The target was a polymer-forming cytoskeletal protein from Thermodesulfobium.

Target sequence: MLFKVKKGSSPVSPDTILSHKNEFSGTLKGDGNVRIDSLFDGEITIDGELFVGQDGKVNANIKAKKVSVFGEIRGNIEAIEGLIIHNSGKVYGDVKVGVLFVDEGAILEGKSEMLRS

Starting nanobody (numbered sequentially along the chain): QVKLEESGGGLVQAGGSLRLSCAASERISDNKDVAWFRQAPGAEREFVAVIEGVFKSIYYADSVKGRFTISRDNAKVTVYLQMNNLKREDTAVYFCAVGRPSGLVDEPGVYQYWGQGTQVTVSS

Predicted complex (target, then binder):
């Protein structure tokens, strides 16, 4: 049996996708990149990048390396390397981040604290 | 309105090297992503390399890892692509691009500013 090893994907390809038209609840733990394009309610702890797409609505406390938000997060965020809130992005909660970037039109409603890294 | 102009393209033998330059009309802000893309005839524009502004990471497409190096000058007005050990499949028009940080560095649609492109042709 011959296996062809797949070519590496793009540098920001997610390992896990919670796709549109679904609702999820619970605890997401892992050591990879995650994209959420749907409703998620619970807690997220990953050793990687979290991408919340424009249709994503995340009600969770989040621990990650990097977080990029096009949609909405309600909860507290700890992002060791940093957080990008895109111009469509909305974050309601406190953030504790290595680097913070809030684009024009983005919402950050809560306290921000910079991590020393 | 940042204007970008690529240069340094041309005809080169396989195994050879070229250095592309992308001159910006003004200093590129530290929080911007700066990238190279390429487009072969009849193909879609594909990601080559990026320096992220916010996260500071450097990424390469798998097809160019170890052969290409993206860099920028200290004044942040020029972005470079050093291309070594060139192959025929590297033949394309190369574009430099600048965009707001997004976390989607390999997607052309997230970049707001593009150069006109410079042709690289690799002969056998």

All structures and binding changes were computed, not measured, and reflect how a structure prediction model rated each variant's interface.

## Candidate 1: Tyr59His

Tyr59, in the binder's CDR2, lay against target Pro11 and hydrogen-bonded to Lys66. With histidine there, the modelled interaction was essentially unchanged, and the starting design remained the parent sequence. His59 touched target Pro11 and Val12 but lacked the bond to Lys66, suggesting that this bond was dispensable or that the added packing offset it.

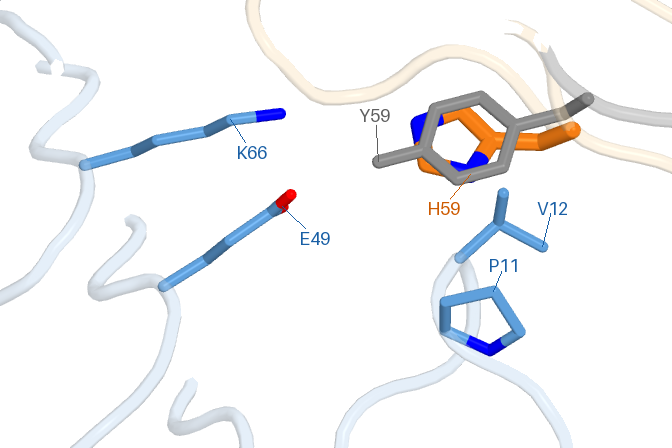
Tyr59His near target Pro11, Val12 and Lys66, with the old side chain gray, the new one orange and target residues blue. Each close-up shows one of several predicted models, with close polar atoms joined by dashes; only those that persist from model to model count as bonds in the text.

## Candidate 2: Arg100Tyr

Arg100 in CDR3 formed a salt bridge with target Asp103. Replacing it with tyrosine made the modelled interaction much weaker, and the mutation was dropped. The complex could not be placed reliably, so its contacts were unknown. A bulky, neutral ring was plausibly a poor partner for the target's carboxylate.

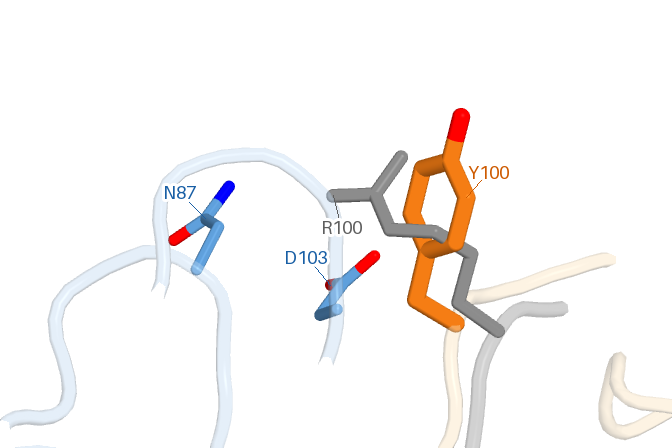
Arg100Tyr with target Asn87 and Asp103.

## Candidate 3: Asn31Tyr and Phe55Tyr

Asn31 in CDR1 rested on target Phe101, while Phe55 in CDR2 covered target Lys66, Gly82 and Ile84. The two tyrosines strengthened the modelled interaction, and this candidate became the parent sequence.

Tyr31 still met target Phe101, now with an aromatic ring. Tyr55 kept the phenylalanine's contacts and added a hydrogen bond to the target's Gly82 backbone. The backbone of binder Ser102 also bonded to target Ser68, although binder Val54 left Ile84 and binder Ser57 lost its bond to Lys66. Either tyrosine could have supplied the gain.

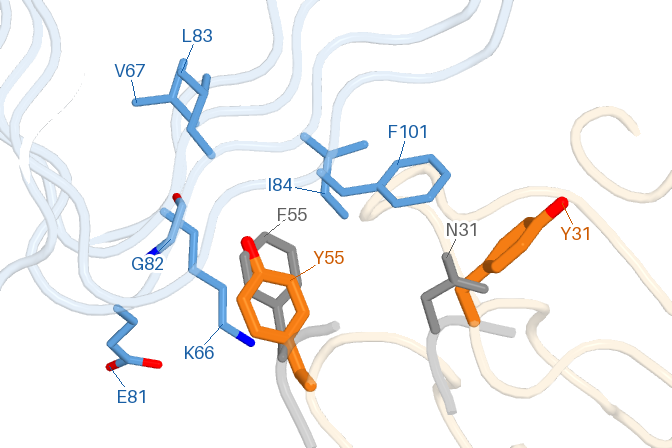
Asn31Tyr and Phe55Tyr with target Lys66, Gly82, Ile84 and Phe101.

## Candidate 4: Arg100His

Histidine replaced the CDR3 arginine that paired with target Asp103. The modelled interaction stayed about as strong, and the parent sequence was kept. His100 lay against that aspartate and hydrogen-bonded to it, so a suitably placed polar group could apparently stand in for the salt bridge.

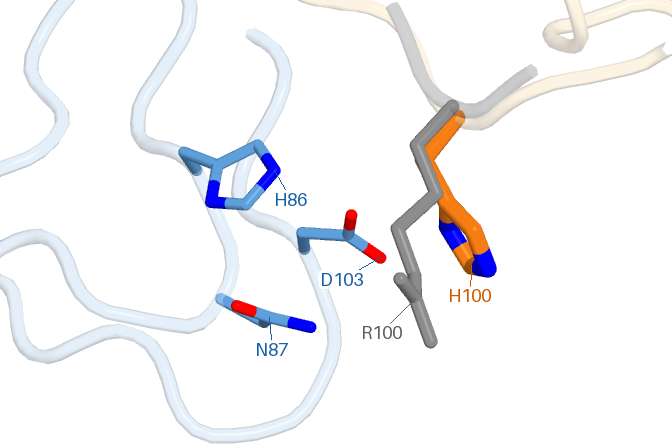
Arg100His with target His86, Asn87 and Asp103.

## Candidate 5: Tyr55Phe and Gly103Leu

Binder Tyr55 covered target Lys66, Gly82 and Ile84 and bonded to the Gly82 backbone. Gly103 in CDR3 only grazed target Val12, Glu49, Phe51, Ser68 and Ile84. Changing both weakened the modelled interaction, and neither mutation was retained.

Phe55 kept the packing without the hydrogen bond, and Leu103 pressed against target Glu49, Lys66, Val67 and Ser68. Binder Ser102 lost its bond to Ser68, and binder Leu104 left target Phe70. The leucine may have crowded the loop, but the missing hydroxyl could also have contributed.

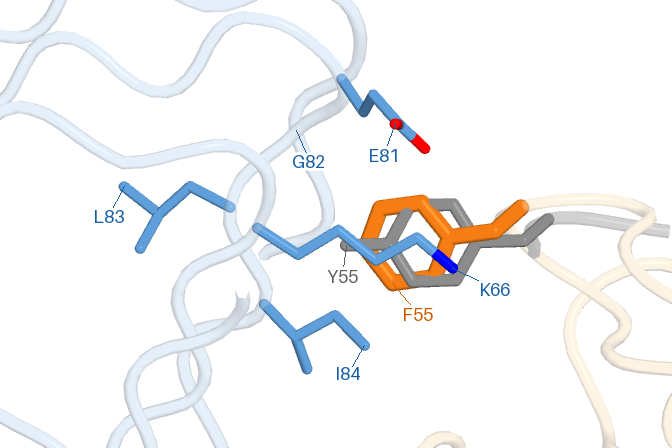
Tyr55Phe with target Lys66, Gly82 and Ile84.

## Candidate 6: Gly109Tyr

Gly109 in CDR3 had no consistent contact with the target. Tyrosine made little difference to the modelled interaction and was not adopted. Its ring only brushed target Arg35, probably too peripheral a contact to help. Binder Ser102 again lost its bond to target Ser68, here without evident cost.

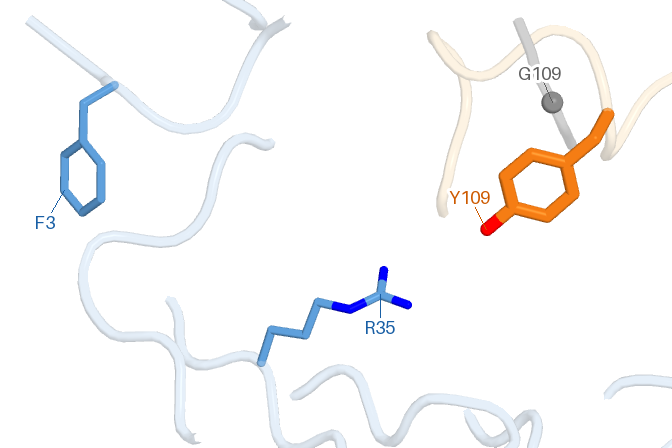
Gly109Tyr with target Phe3 and Arg35.

## Candidate 7: Arg100Lys

Lysine preserved the positive charge with which binder Arg100 engaged target Asp103. The modelled interaction got weaker, so arginine stayed. Lys100 still formed the salt bridge, while the bond from binder Ser102 to target Ser68 disappeared. Since histidine had been tolerated, the shape and hydrogen-bonding geometry of this side chain probably mattered beyond its charge.

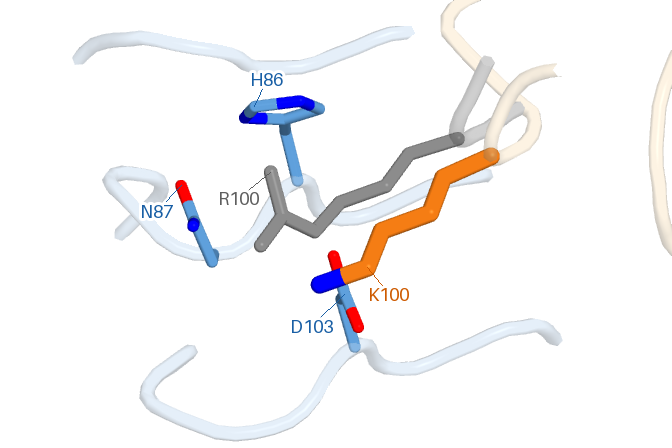
Arg100Lys with target His86, Asn87 and Asp103.

## Candidate 8: Tyr59Leu

In the current parent sequence, Tyr59 of CDR2 touched target Pro11 but no longer bonded to Lys66. Leucine gave a stronger modelled interaction and was carried forward.

Leu59 stayed on Pro11. In the binder's framework, Phe47 gained contact with target Ser10, and Asp62 formed a backbone-to-backbone hydrogen bond with target Ser9. A compact aliphatic side chain may have let this target loop settle against the framework better than the tyrosine or histidine rings did.

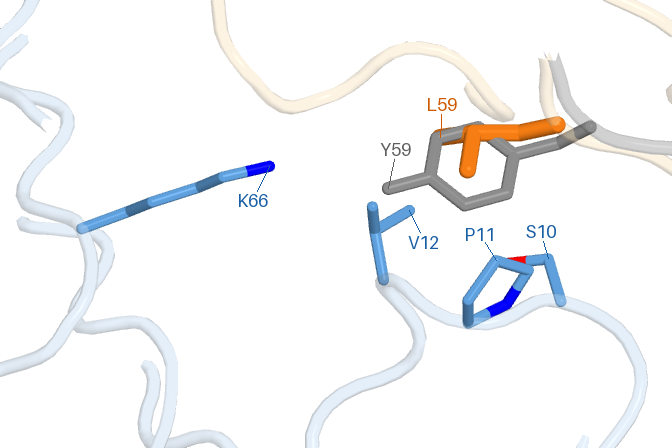
Tyr59Leu with target Ser10, Pro11, Val12 and Lys66.

## Candidate 9: Tyr55Leu and Asp106Gly

Binder Tyr55 sat on target Lys66, Gly82 and Ile84, bonded to the Gly82 backbone. Asp106 in CDR3 hydrogen-bonded to target Ser10 and lay against Ser10 and Val12. The modelled interaction weakened sharply, and the pair was discarded.

Leu55 kept only the packing, and Gly106 scarcely reached Val12. The framework contacts with target Ser9 and Ser10 were lost too. Renewed bonds from binder Glu52 and Ser57 to target Lys66 did not compensate. Both mutations removed hydrogen bonds, so either could have been responsible.

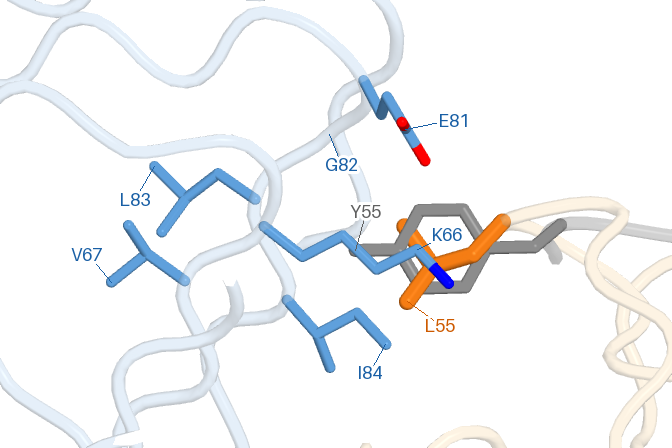
Tyr55Leu with target Lys66, Gly82 and Ile84.

## Candidate 10: Tyr55Asp and Arg100Gln

These mutations altered the CDR2 tyrosine on target Lys66, Gly82 and Ile84 and the CDR3 arginine paired with target Asp103. A far weaker modelled interaction resulted, leaving the parent sequence in place. No dependable binding arrangement emerged. Putting a charge near the nonpolar Ile84 and neutralizing the aspartate's partner were both plausible causes, and they could not be separated.

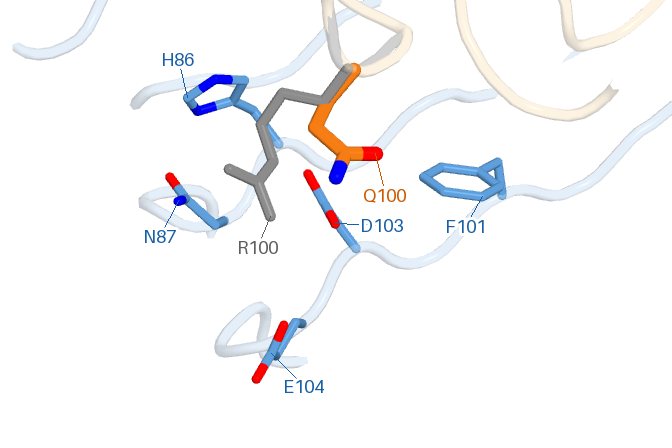
Arg100Gln, laid onto the parent's pose, with target Asn87, Asp103 and Glu104.

## Candidate 11: Ser102Asn

Ser102 in CDR3 touched target Phe70 and bonded through its backbone to target Ser68. Asparagine weakened the modelled interaction and was rejected. Asn102 lay against target His86 instead, and the backbone bond to Ser68 passed to binder Gly103. The larger side chain apparently shifted the loop into a less favorable fit.

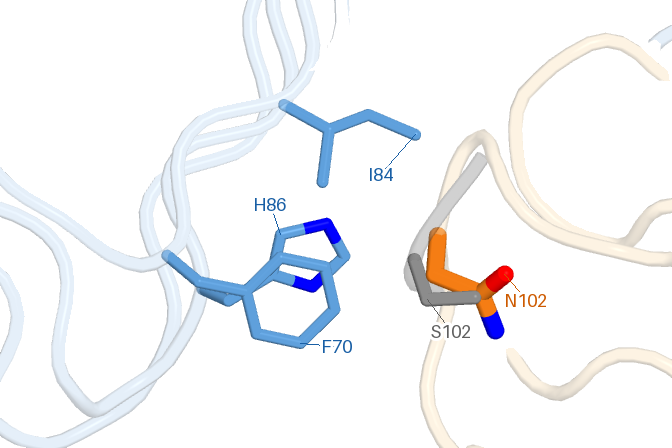
Ser102Asn with target Phe70, Ile84 and His86.

## Candidate 12: Arg100Tyr

Tyrosine again replaced binder Arg100, which lay against target Asp103 and formed a salt bridge with it, this time in the parent sequence carrying Tyr31, Tyr55 and Leu59. The modelled interaction became much weaker, and arginine was retained. Tyr100 made only marginal contact with the aspartate, and binder Phe47 moved from target Ser10 to Pro11. Unlike histidine, the larger ring seemed unable to offer a replacement hydrogen bond.

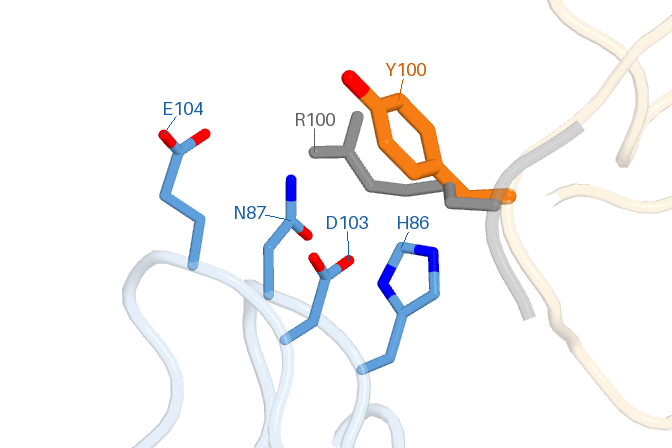
Arg100Tyr with target His86, Asn87, Asp103 and Glu104.

## Candidate 13: Glu52Gln

Glu52 in CDR2 had formed a salt bridge with target Lys66 in the starting design but now only grazed it. The modelled interaction grew stronger with glutamine, and this candidate became the parent sequence. Gln52 touched the lysine just as lightly, so the contacts did not explain the gain. Removing a poorly paired charge from the interface was one possibility.

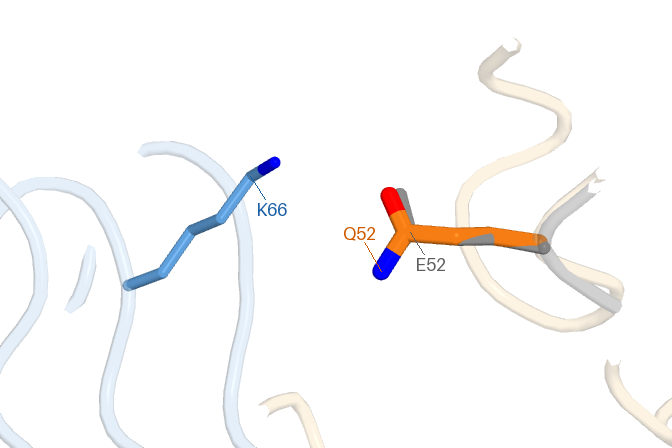
Glu52Gln with target Lys66.

## Candidate 14: Leu59Met and Leu104Asp

Leu59 in CDR2 rested on target Pro11, and Leu104 in CDR3 on target Phe51 and Phe70. Together, the mutations made the modelled interaction weaker, and both were dropped.

Met59 reached target Pro11 and Val12. Asp104 formed a salt bridge with target Arg35 and stayed on Phe70, but left Phe51. Binder Ser102 lost its contacts with Ser68 and Phe70, and binder Arg100 lost a salt bridge to target Glu104. A carboxylate probably suited the aromatic patch poorly, although the methionine's share remained unknown.

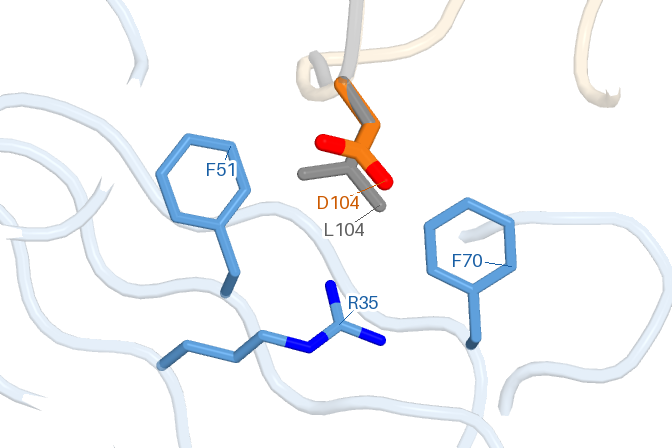
Leu104Asp with target Arg35, Phe51 and Phe70.

## Candidate 15: Val34Met

Val34 in CDR1 made no lasting contact with the target. Methionine left the modelled interaction about where it was, and the parent sequence stood. Met34 did not engage the target either, consistent with a position outside the interface.

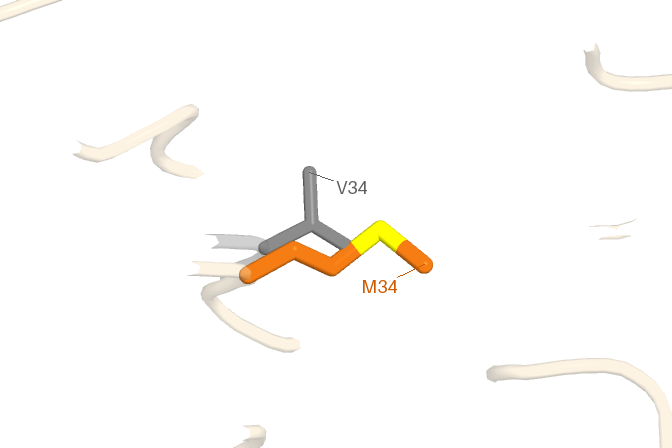
Val34Met, with no target residue close enough to be drawn.

## Candidate 16: Tyr31Phe and Gly103Ser

Tyr31 in CDR1 lay on target Phe101, and Gly103 in CDR3 skimmed target Val12, Glu49, Phe51, Ser68 and Ile84. This pair greatly weakened the modelled interaction and was not kept.

Phe31 hardly met Phe101. Ser103 touched target Phe51 and hydrogen-bonded to Ser68, but binder Pro101 left target Ile84 and the framework lost its contacts with Ser9 and Ser10. As with leucine, a side chain at binder position 103 may have displaced the loop, though neither replacement was tested alone.

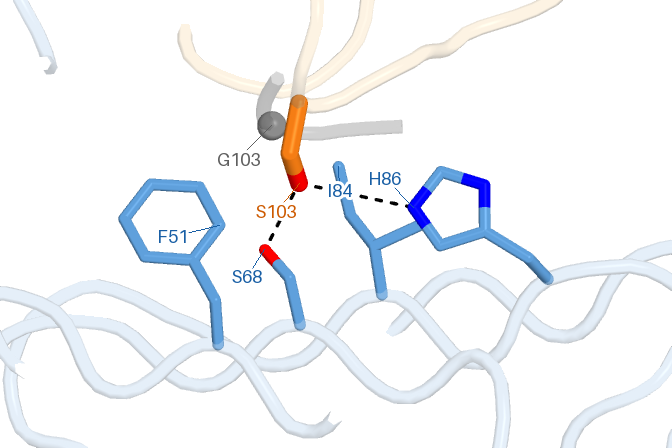
Gly103Ser with target Phe51, Ser68, Ile84 and His86.

## Candidate 17: Ser29Pro

Ser29 in CDR1 had no regular partner on the target. Proline produced no clear change in the modelled interaction and was not adopted. Pro29 also stayed clear of the target. Binder Asp106 lost a hydrogen bond to target Ser13, apparently at little cost.

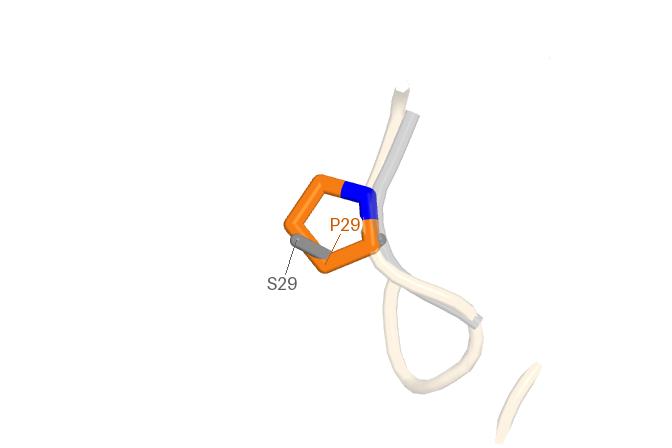
Ser29Pro, with no target residue near enough to show.

## Candidate 18: Val54Ile and Asp106Glu

Val54 in CDR2 touched target Phe101. Asp106 in CDR3 hydrogen-bonded to target Ser10 and Ser13 and lay against Ser10 and Val12. Enlarging both side chains weakened the modelled interaction, so the parent sequence was kept.

Ile54 added contact with target Val99, while Glu106 lost only the bond to Ser13. Binder Phe47 left target Ser10, and binder Arg100 lost its salt bridge to target Glu104. Either larger residue may have nudged the binder out of position.

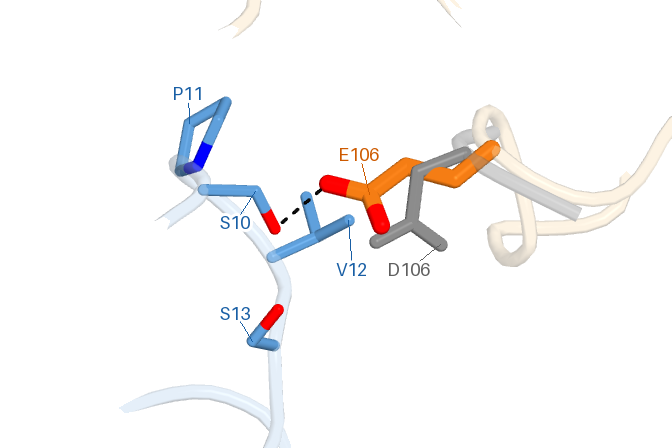
Asp106Glu with target Ser10, Pro11, Val12 and Ser13.

## Overall best design and target preferences

Candidate 13 was the best design, carrying Asn31Tyr, Glu52Gln, Phe55Tyr and Tyr59Leu. Its modelled interaction was far stronger than that of the starting design, and its interface was predicted with moderate confidence.

Final sequence: QVKLEESGGGLVQAGGSLRLSCAASERISDYKDVAWFRQAPGAEREFVAVIQGVYKSILYADSVKGRFTISRDNAKVTVYLQMNNLKREDTAVYFCAVGRPSGLVDEPGVYQYWGQGTQVTVSS

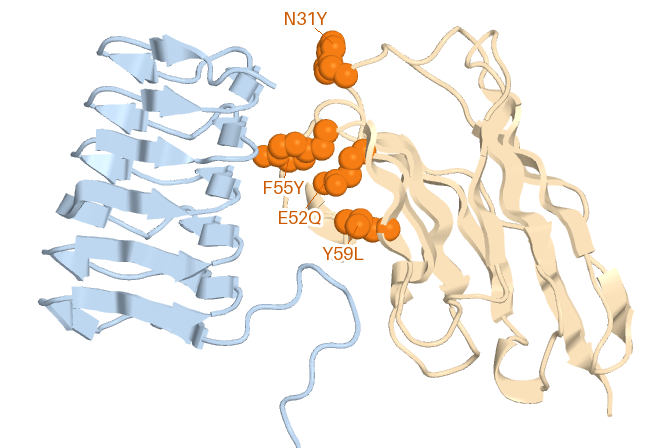
The final complex, with the target pale blue, the binder pale orange and side chains that differ from the start as orange spheres.

On the target's strands, the predictions favored nonpolar and aromatic cover. Binder Tyr31, Val54 and Pro101 met target Phe101, binder Leu104 met Phe51 and Phe70, and Tyr55 covered Lys66 and Ile84 while bonding to the Gly82 backbone. The two tyrosines were supported only by paired mutations.

The target loop from Ser9 to Ser13 was best served by leucine at binder position 59, alongside packing from Phe47 and Val105 and hydrogen bonds from Asp106 and the Asp62 backbone. Target Asp103 and Glu104 paired with binder Arg100, for which only histidine proved a comparable substitute, and target Arg35 paired with binder Glu107. Near target Lys66, neutral glutamine was preferred to glutamate at binder position 52.

The predictions argued against tyrosine or lysine at binder position 100 and asparagine at 102. Less certainly, because these mutations came in pairs, they favored keeping binder Gly103 and Asp106 and avoiding acidic side chains at binder positions 55 and 104.